A designed minibinder against a Streptomyces oxidoreductase

The target was an LLM class flavin-dependent oxidoreductase from Streptomyces, possibly only one domain of it. The site comprised strands near the start of the chain and toward its end, together with neighbouring helices and loops. All structures here were computed, and each effect reflects a prediction model's score for the interface, not a measurement.

Target sequence: MTSYSVLLPFLPRRPEQILPYAGLVHWSNASRLWQGQSVMIEPHQGFVAAAGAGFRVPTGLGVTLMPLRHPYEAALQARSLAMATGQPVTAGFGPGGRPLQRSLLGEPYRSPLTAAREYLSIVRGLLAGDGVDVRGEYFSCRAEMPRYPAPRVEIGLGVLRPGMARLAGEVADVAVTWLTPAHYLRDTVLPAMREGAANAPDDRGARCPAGSEPE

Starting binder, 70 residues: MRRRRRRARTPDELLERLRRLAEDDSDWVFIAPELSFKDENFSIVQALAFPAKEFTVERLKRRAEEVTDP

The predicted pose of the binder on its target:
């Protein structure tokens, strides 16, 4: 089954500039409004501004960049967005390009796959309210986020190459792809995701108790 | 003439409104099929961009169907 979402076609300079597109989603059956990470203005602010203006819509972040924020803040930010809109959120993550990684981290990730695995594991654990104790190569977190009722937050992963697609099938709810040819999605991304999903732990694949489908 | 807020209740209505809005701000339409698969717990977001003049519901649906229903 296929649904359709809208992506913001420009980089806002003020949060309220997204309102025409939030209104479009609000007055339609579109699944959500998507924004990517910008260095002009943080995308969560626009979604919250739209909610305050009366456009409480499902949202997607496709994607935010792991070097910009600790996974605790990412989990908190995603749940806060769900609470502010009263709607589901798809929080997509990606490692960013190597120049950004160098600028923010001092050196690029040696393994973006390992970094993404650690990041998503921490985010998922915090959103579930189970507490986490991850001491990884790139990210560490020994904490819990206090439980609070909120709309579902799905975890997304930006996917271009088969390794990340396999990882997305294993540890994510959504693969986020950008301008990717349909034949590549069919012939490369989807099979890799299925391979990853076949290797997923049962507790991840069988559980999304906090992730009830929106109706 | 009375202004009414009408929900776009079909994919065709949504896409037409998106086309009109994009033509006011740019020559491109950005839209994403969200693809679900019967036996999987994951989905794929297929973010696409179309020149506004070339955008049709048929072309959008064909791109999504090529992935889900080869």
């Amino acid at each position: 089954m296929t649904s359709y979402s809208v992506l913001l076609p420009f980089l806002p300079r003020r949060p309220e500039q997204i309102l025409p597109y939030a209104g479009l989603v609000h007055w339609s059956n579109a699944s959500r409004l998507w924004q990517g990470q910008s260095v002009m203005i943080e995308p969560h602010q626009g979604f919250v501004a739209a909610a305050g203006a009366g456009f409480r819509v499902p949202t997607g972040l496709g994607v935010t960049l792991m070097p910009l924020r600790h996974p605790y803040e990412a989990a908190l930010q995603a749940r806060s967005l769900a609470m502010a809109t009263g709607q589901p959120v798809t929080a997509g993550f990606g490692p960013g390009g190597r120049p950004l990684q160098r600028s923010l981290l001092g050196e690029p990730y040696r393994s973006p796959l390992t970094a993404a695995r650690e990041y998503l594991s921490i985010v998922r654990g915090l959103l579930a309210g189970d507490g986490v104790d991850v001491r990884g190569e790139y990210f560490s977190c020994r904490a819990e986020m206090p439980r609070y009722p909120a709309p579902r937050v799905e975890i997304g992963l930006g996917v271009l190459r088969p390794g990340m697609a396999r990882l997305a099938g294993e540890v994510a709810d959504v693969a986020v792809t950008w301008l990717t040819p349909a034949h590549y999605l069919r012939d490369t991304v989807l099979p890799a995701m299925r391979e990853g999903a076949a290797n997923a732990p049962d507790d991840r694949g069988a559980r999304c108790p906090a992730g009830s489908e929106p109706e | 003439m009375r202004r009414r807020r009408r929900r776009a209740r079909t994919p065709d209505e949504l896409l037409e409104r998106l086309r009109r809005l994009a033509e006011d701000d740019s020559d491109w339409v950005f839209i994403a099929p969200e693809l679900s698969f019967k036996d999987e717990n994951f989905s794929i977001v297929q973010a696409l961009a179309f020149p506004a003049k070339e955008f049709t519901v048929e072309r959008l649906k064909r791109r999504a169907e090529e992935v889900t229903d080869p």

The starting binder met this site with an arginine-rich opening loop, two helices, two strands and connecting loops. Every substitution below was in the binder, and each variant was built on and compared with the current lead.

The first variant combined Ala8Ile, Pro11Tyr, Val45Thr and Asp69Gly. In the opening loop, Ala8 had made backbone hydrogen bonds with target Trp27 and Asn29, while Pro11 in the first helix lay against target Tyr4. Val45 in the second strand touched target Trp34 and paired with Ala175 and Thr177; Asp69 had no lasting contact. Predicted affinity increased, and all four were carried forward. Ile8 and Thr45 kept the old contacts, Gly69 stayed free, and Tyr11 also reached target Asn29. The ring's extra surface may have helped, but no single substitution could be credited.

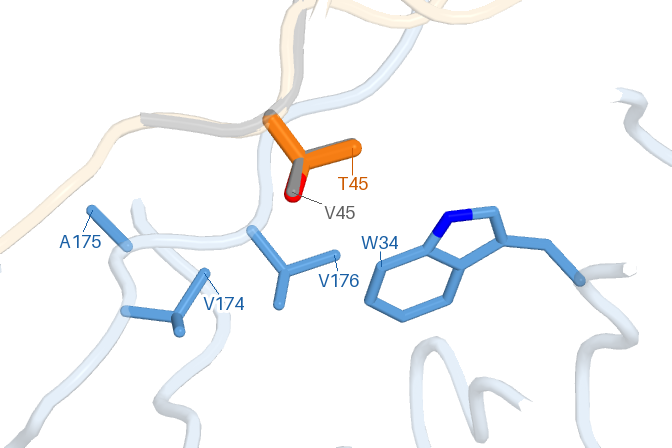
Val45Thr, with the old side chain in gray, the new one in orange, and target Trp34, Val174, Ala175 and Val176 in blue. The close-ups each come from a single predicted structure, whose polar contacts are dashed; the text follows the consensus of the predictions, so the two can differ.

Ile31Ala shortened a first-strand residue that only grazed target Tyr4, Ser5 and Leu7. The modelled interaction got stronger, making this the current lead. Ala31 still contributed little directly, but binder Tyr11 gained contact with target Ser3, and binder Ser26 with target Pro9. Removing bulk perhaps let the surrounding segments settle closer.

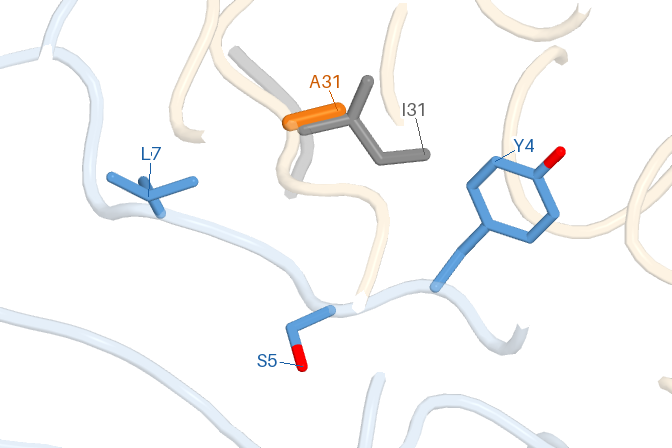
Ile31Ala beside target Tyr4, Ser5 and Leu7.

Leu14Tyr altered a first-helix residue resting against target Leu24 and Ala30. Predicted affinity decreased sharply. Tyr14 left Leu24, reached target Tyr4 and Val6, and hydrogen-bonded to the Ser5 backbone. The large ring probably fitted this mostly nonpolar space poorly despite the new bond.

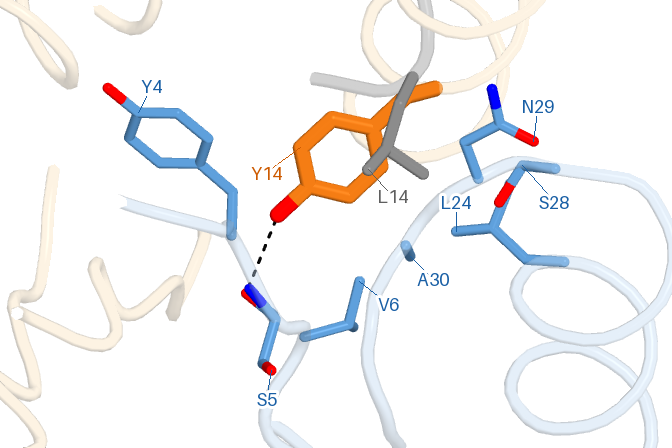
Leu14Tyr among target Tyr4, Ser5, Val6, Leu24 and Ala30.

Leu18Gln, Pro33Asp, Glu34Asp and Ala49His came together. Leu18 had nestled among target Val6, Tyr21 and Leu24, Pro33 lay on Tyr4, Glu34 hydrogen-bonded to Ser5 and Trp34, and Ala49 brushed Leu179. This variant was predicted to bind much worse. His49 met target Leu179 more fully, but Gln18 lost Tyr21, Asp33 hardly reached Tyr4, and Asp34 bonded only to Ser3. Polar groups on nonpolar surfaces and the shorter acid were both plausible causes.

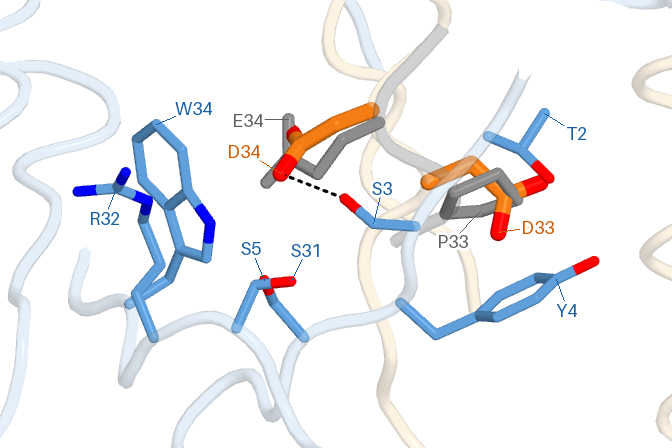
Glu34Asp and Pro33Asp near target Ser3, Tyr4, Ser5 and Trp34.

Phe37Val changed a residue in the loop between the strands that lay against target Leu190. The modelled interaction got weaker. Val37 still touched Leu190, but presumably covered it less well than a broad, nonpolar ring.

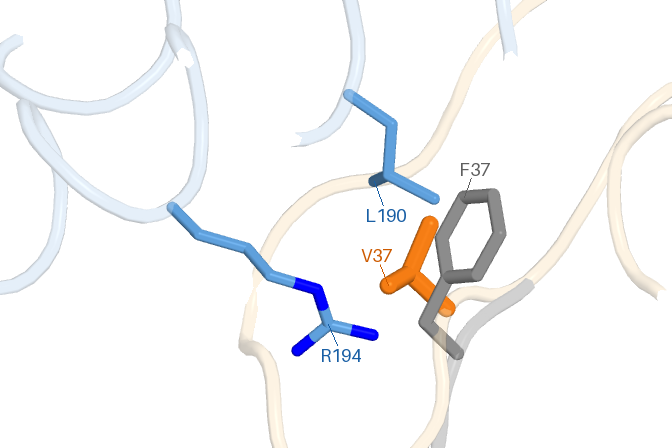
Phe37Val with target Leu190 and Arg194.

Another variant carried Tyr11Leu, Leu14Phe, Phe30Lys and Thr45Ala. Tyr11 had touched target Ser3, Tyr4 and Asn29, and Leu14 had touched Leu24 and Ala30. First-strand Phe30 lay against target Leu7, Pro9 and Trp178, and Thr45 against Trp34. The combination was inferior by the score. Ala45 kept its contacts and Phe14 added some, but Leu11 retained only Tyr4 and Lys30 lost Trp178. The opening loop also lost its backbone bonds to target Asn29. Removing the two aromatic rings may have contributed.

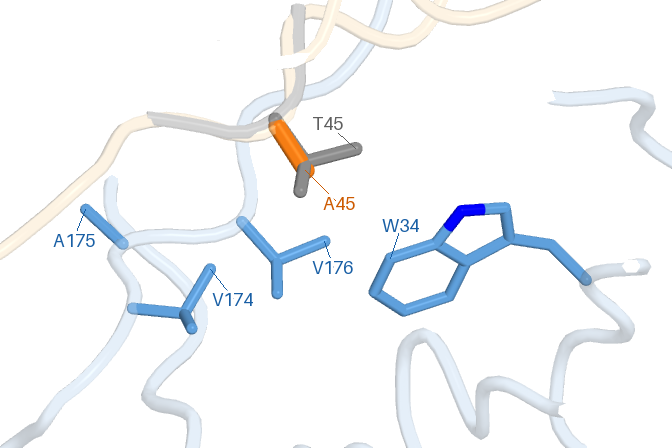
Thr45Ala with target Trp34, Val174, Ala175 and Val176.

Ile44Leu moved the branch point of a second-strand side chain touching target Met193. Predicted affinity decreased. Leu44 turned instead to target Thr177, Leu185 and Leu190, while binder Phe42 lost Leu190. Leucine may have displaced its neighbour, and it generally suits strands less well than isoleucine.

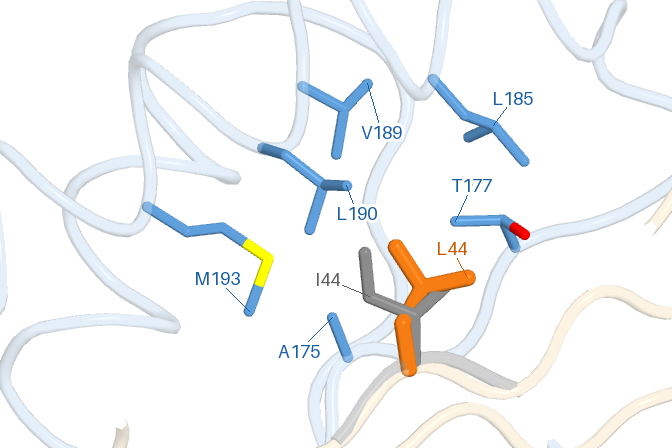
Ile44Leu among target Thr177, Leu185, Leu190 and Met193.

Pro33Tyr, Phe37Val, Ile44Leu and Thr45Asn replaced residues touching target Tyr4, Leu190, Met193 and Trp34, respectively. The modelled interaction got much weaker. Tyr33 and Asn45 preserved the old contacts, but Val37 scarcely reached Leu190 and Leu44 again left Met193. Phe37Val and Ile44Leu had each been unfavorable alone, so their costs may have accumulated; the share of the other two was unknown.

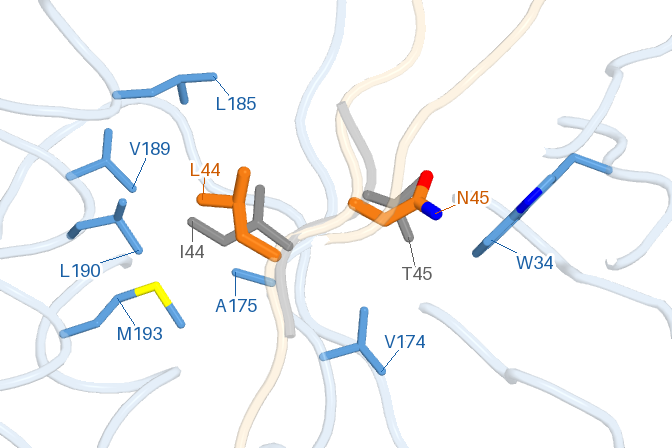
Thr45Asn and Ile44Leu near target Trp34, Ala175, Leu185, Leu190 and Met193.

Ile8Glu put a charge on the loop residue that touched target Ser28 and made backbone bonds with Trp27 and Asn29. The variant was predicted to bind worse. Glu8 held no stable contact, and binder Arg5 and Arg7 both lost target Trp27. Since alanine and isoleucine had each supported the backbone bonds, the acid's preference for water may have drawn the loop away.

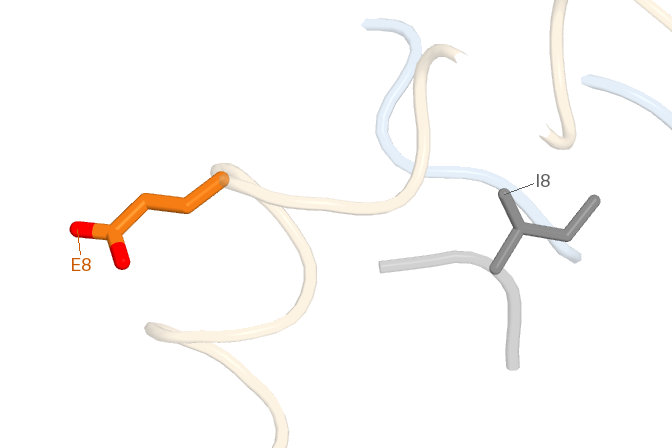
Ile8Glu, with the old binder laid onto the new pose and no target residue near enough to draw.

Thr45Val restored the starting residue where threonine touched target Trp34 and paired with Ala175 and Thr177. Predicted affinity was essentially unchanged, and the current lead kept Thr45. Valine, nearly identical in shape, made the same contacts. The hydroxyl therefore seemed dispensable, as expected where the hydrogen bonds come from the backbone.

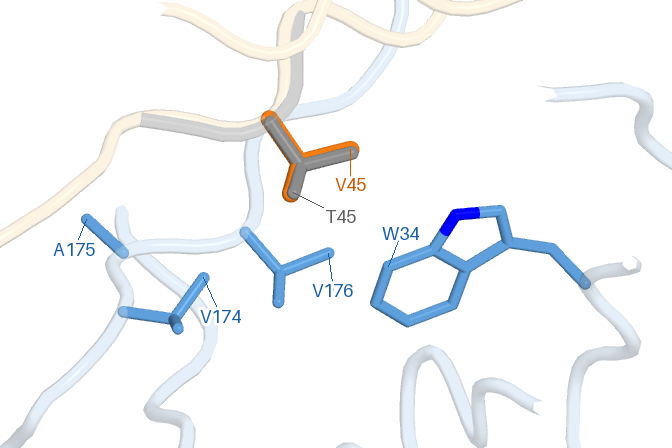
Thr45Val beside target Trp34, Val174, Ala175 and Val176.

Thr10Tyr enlarged the loop residue just before the first helix, which had only skimmed target Asn29. The result was far inferior by the score. Tyr10 was equally peripheral, so its contacts did not explain the drop. Threonine often caps the start of a helix, a role tyrosine might have filled poorly.

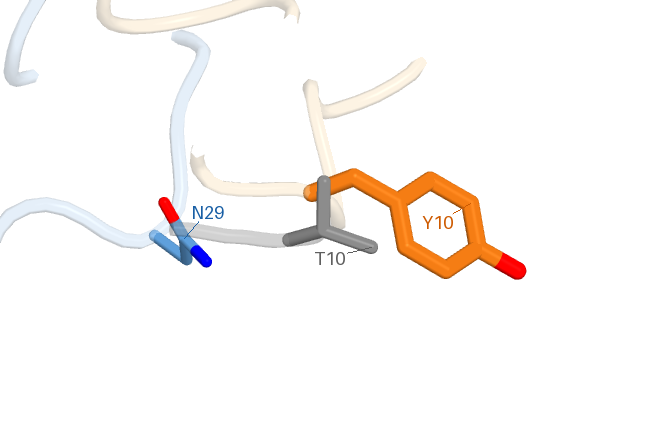
Thr10Tyr next to target Asn29.

Ala31Leu, Glu34Lys, Glu40Phe and Ala47Thr were made together. Ala31 had been marginal near target Ser5 and Leu7, Glu34 bonded to Ser3, Ser5 and Trp34, and loop residue Glu40 formed a salt bridge with Arg194. Ala47 paired with the backbone of target Thr177 and Leu179. Predicted affinity decreased greatly. Leu31 reached target Val6, and Phe40 lay against Arg194 and Ala197, but without the salt bridge. Lys34 lost the hydrogen bonds, and Thr47 lost the pairing with Leu179. The added nonpolar contacts apparently could not offset these polar losses.

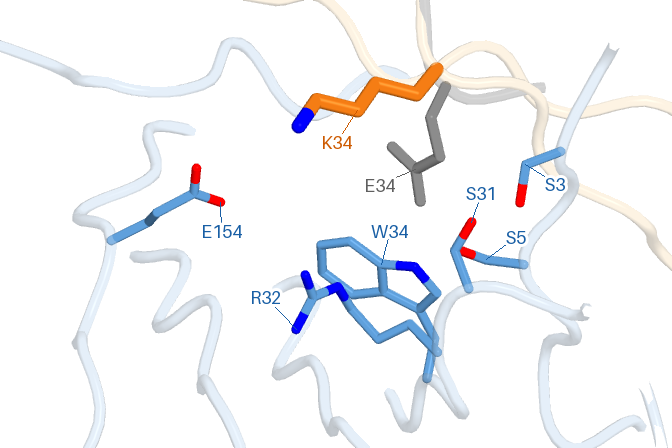
Glu34Lys near target Ser3, Ser5, Arg32, Trp34 and Glu154.

Ala49Leu lengthened a second-strand residue at the fringe of target Leu179. This design was predicted to bind worse. Leu49 came into no fuller contact, so the extra bulk seemed to buy nothing, though the contacts gave no clear reason for the decline.

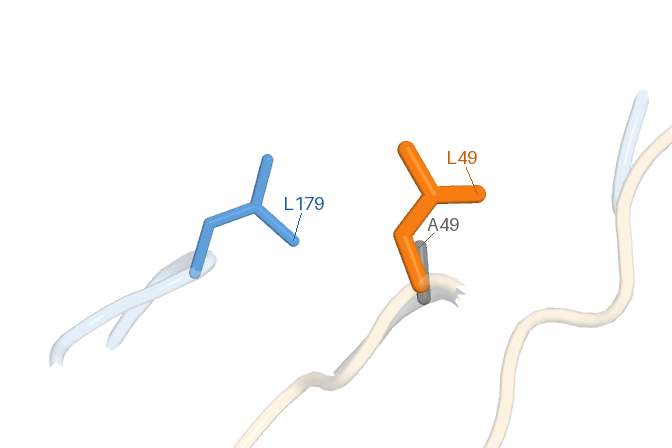
Ala49Leu beside target Leu179.

Arg7Pro, Phe30Arg, Glu40Asp and Thr45Val formed another variant. Arg7 had rested on target Trp27 and bonded to the backbone of His26 and Ser28. Phe30 touched target Leu7, Pro9 and Trp178, Glu40 bridged to Arg194, and Thr45 touched Trp34. The modelled interaction got far weaker. Pro7 lost the hydrogen bonds, Arg30 lost Trp178, and the shorter Asp40 no longer reached Arg194. Thr45Val had been neutral alone, which pointed to the other three without separating them.

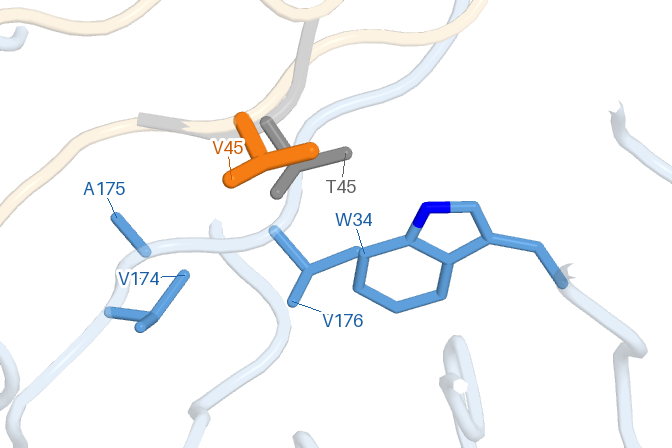
Thr45Val with target Trp34 and the Val174 to Val176 segment.

Phe37His exchanged the ring lying on target Leu190 for a smaller, polar one. Predicted affinity decreased. His37 made no persistent contact. Taken with the valine result, this suggested that the position needed both size and nonpolar character.

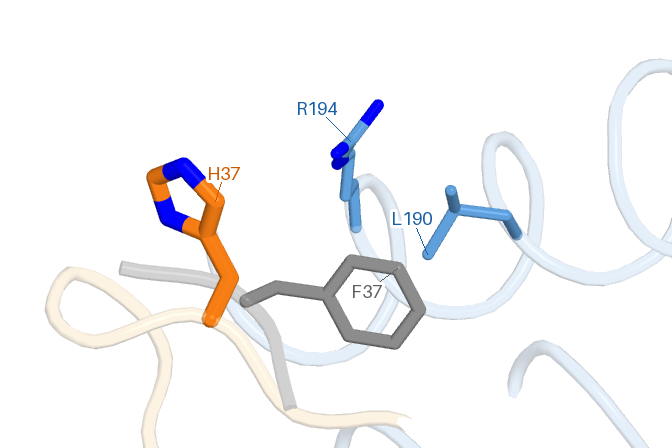
Phe37His near target Leu190 and Arg194.

Leu14Phe, now on its own, replaced the leucine touching target Leu24 and Ala30. It was inferior by the score. Phe14 kept both partners and added target Val6 and Ser28, so a wider reach did not mean a better fit. Both rings tried here probably crowded the space, with tyrosine's hydroxyl adding to the cost.

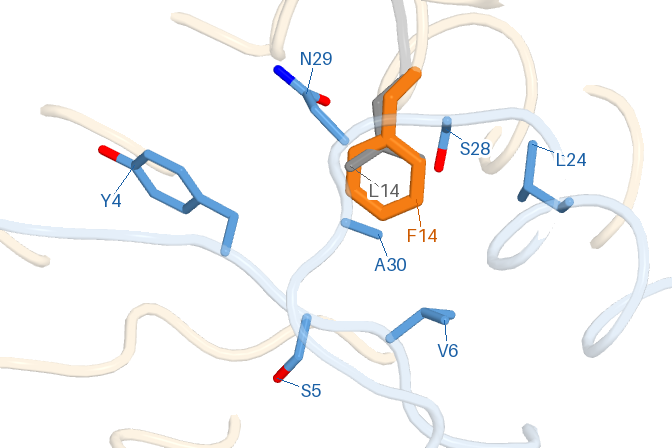
Leu14Phe among target Val6, Leu24, Ser28 and Ala30.

The best design overall was the second variant, carrying Ala8Ile, Pro11Tyr, Ile31Ala, Val45Thr and Asp69Gly. It was predicted to bind far better than the starting binder, and its interface was modelled with confidence.

Final binder: MRRRRRRIRTYDELLERLRRLAEDDSDWVFAAPELSFKDENFSITQALAFPAKEFTVERLKRRAEEVTGP

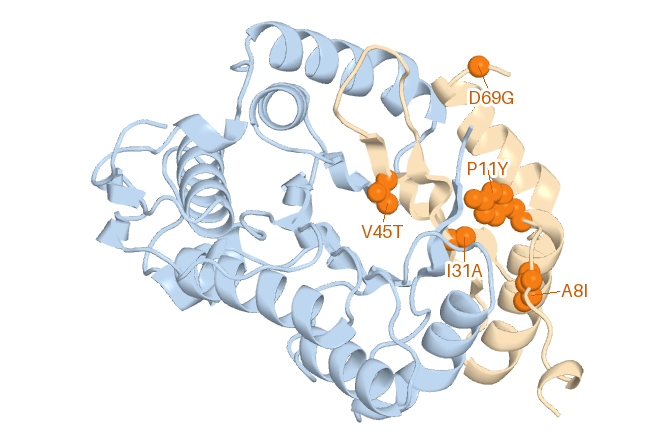
The final complex, with the target in pale blue, the binder in pale orange, and side chains differing from the start as orange spheres.

The predictions favored a binder that paired its backbone with two target segments: binder Ala32 and Glu34 with target Ser5 and Ser3, and binder Ser43, Thr45 and Ala47 with the stretch from Asp173 to Leu179. Threonine and valine served equally at position 45. Around this framework, they favored well-fitted nonpolar side chains: binder Leu14 against target Leu24 and Ala30, Phe37 against Leu190, and Ile44 against Met193. Binder Leu18, Leu21 and Phe42 also covered the target's helices, though none was tested alone. Small alanines were preferred at binder positions 31 and 49, threonine at 10, and an uncharged residue at 8.

Evidence from combined substitutions, and thus less certain, supported keeping binder Arg7 on target Trp27, Tyr11 near Tyr4 and Asn29, and Phe30 against Trp178. It also supported full-length glutamates at binder positions 34 and 40, reaching target Ser5 and Trp34, and Arg194, respectively. The predictions disfavored rings at position 14, smaller or polar residues at 37, an acid at 8, and extra bulk where the binder only skirted the target.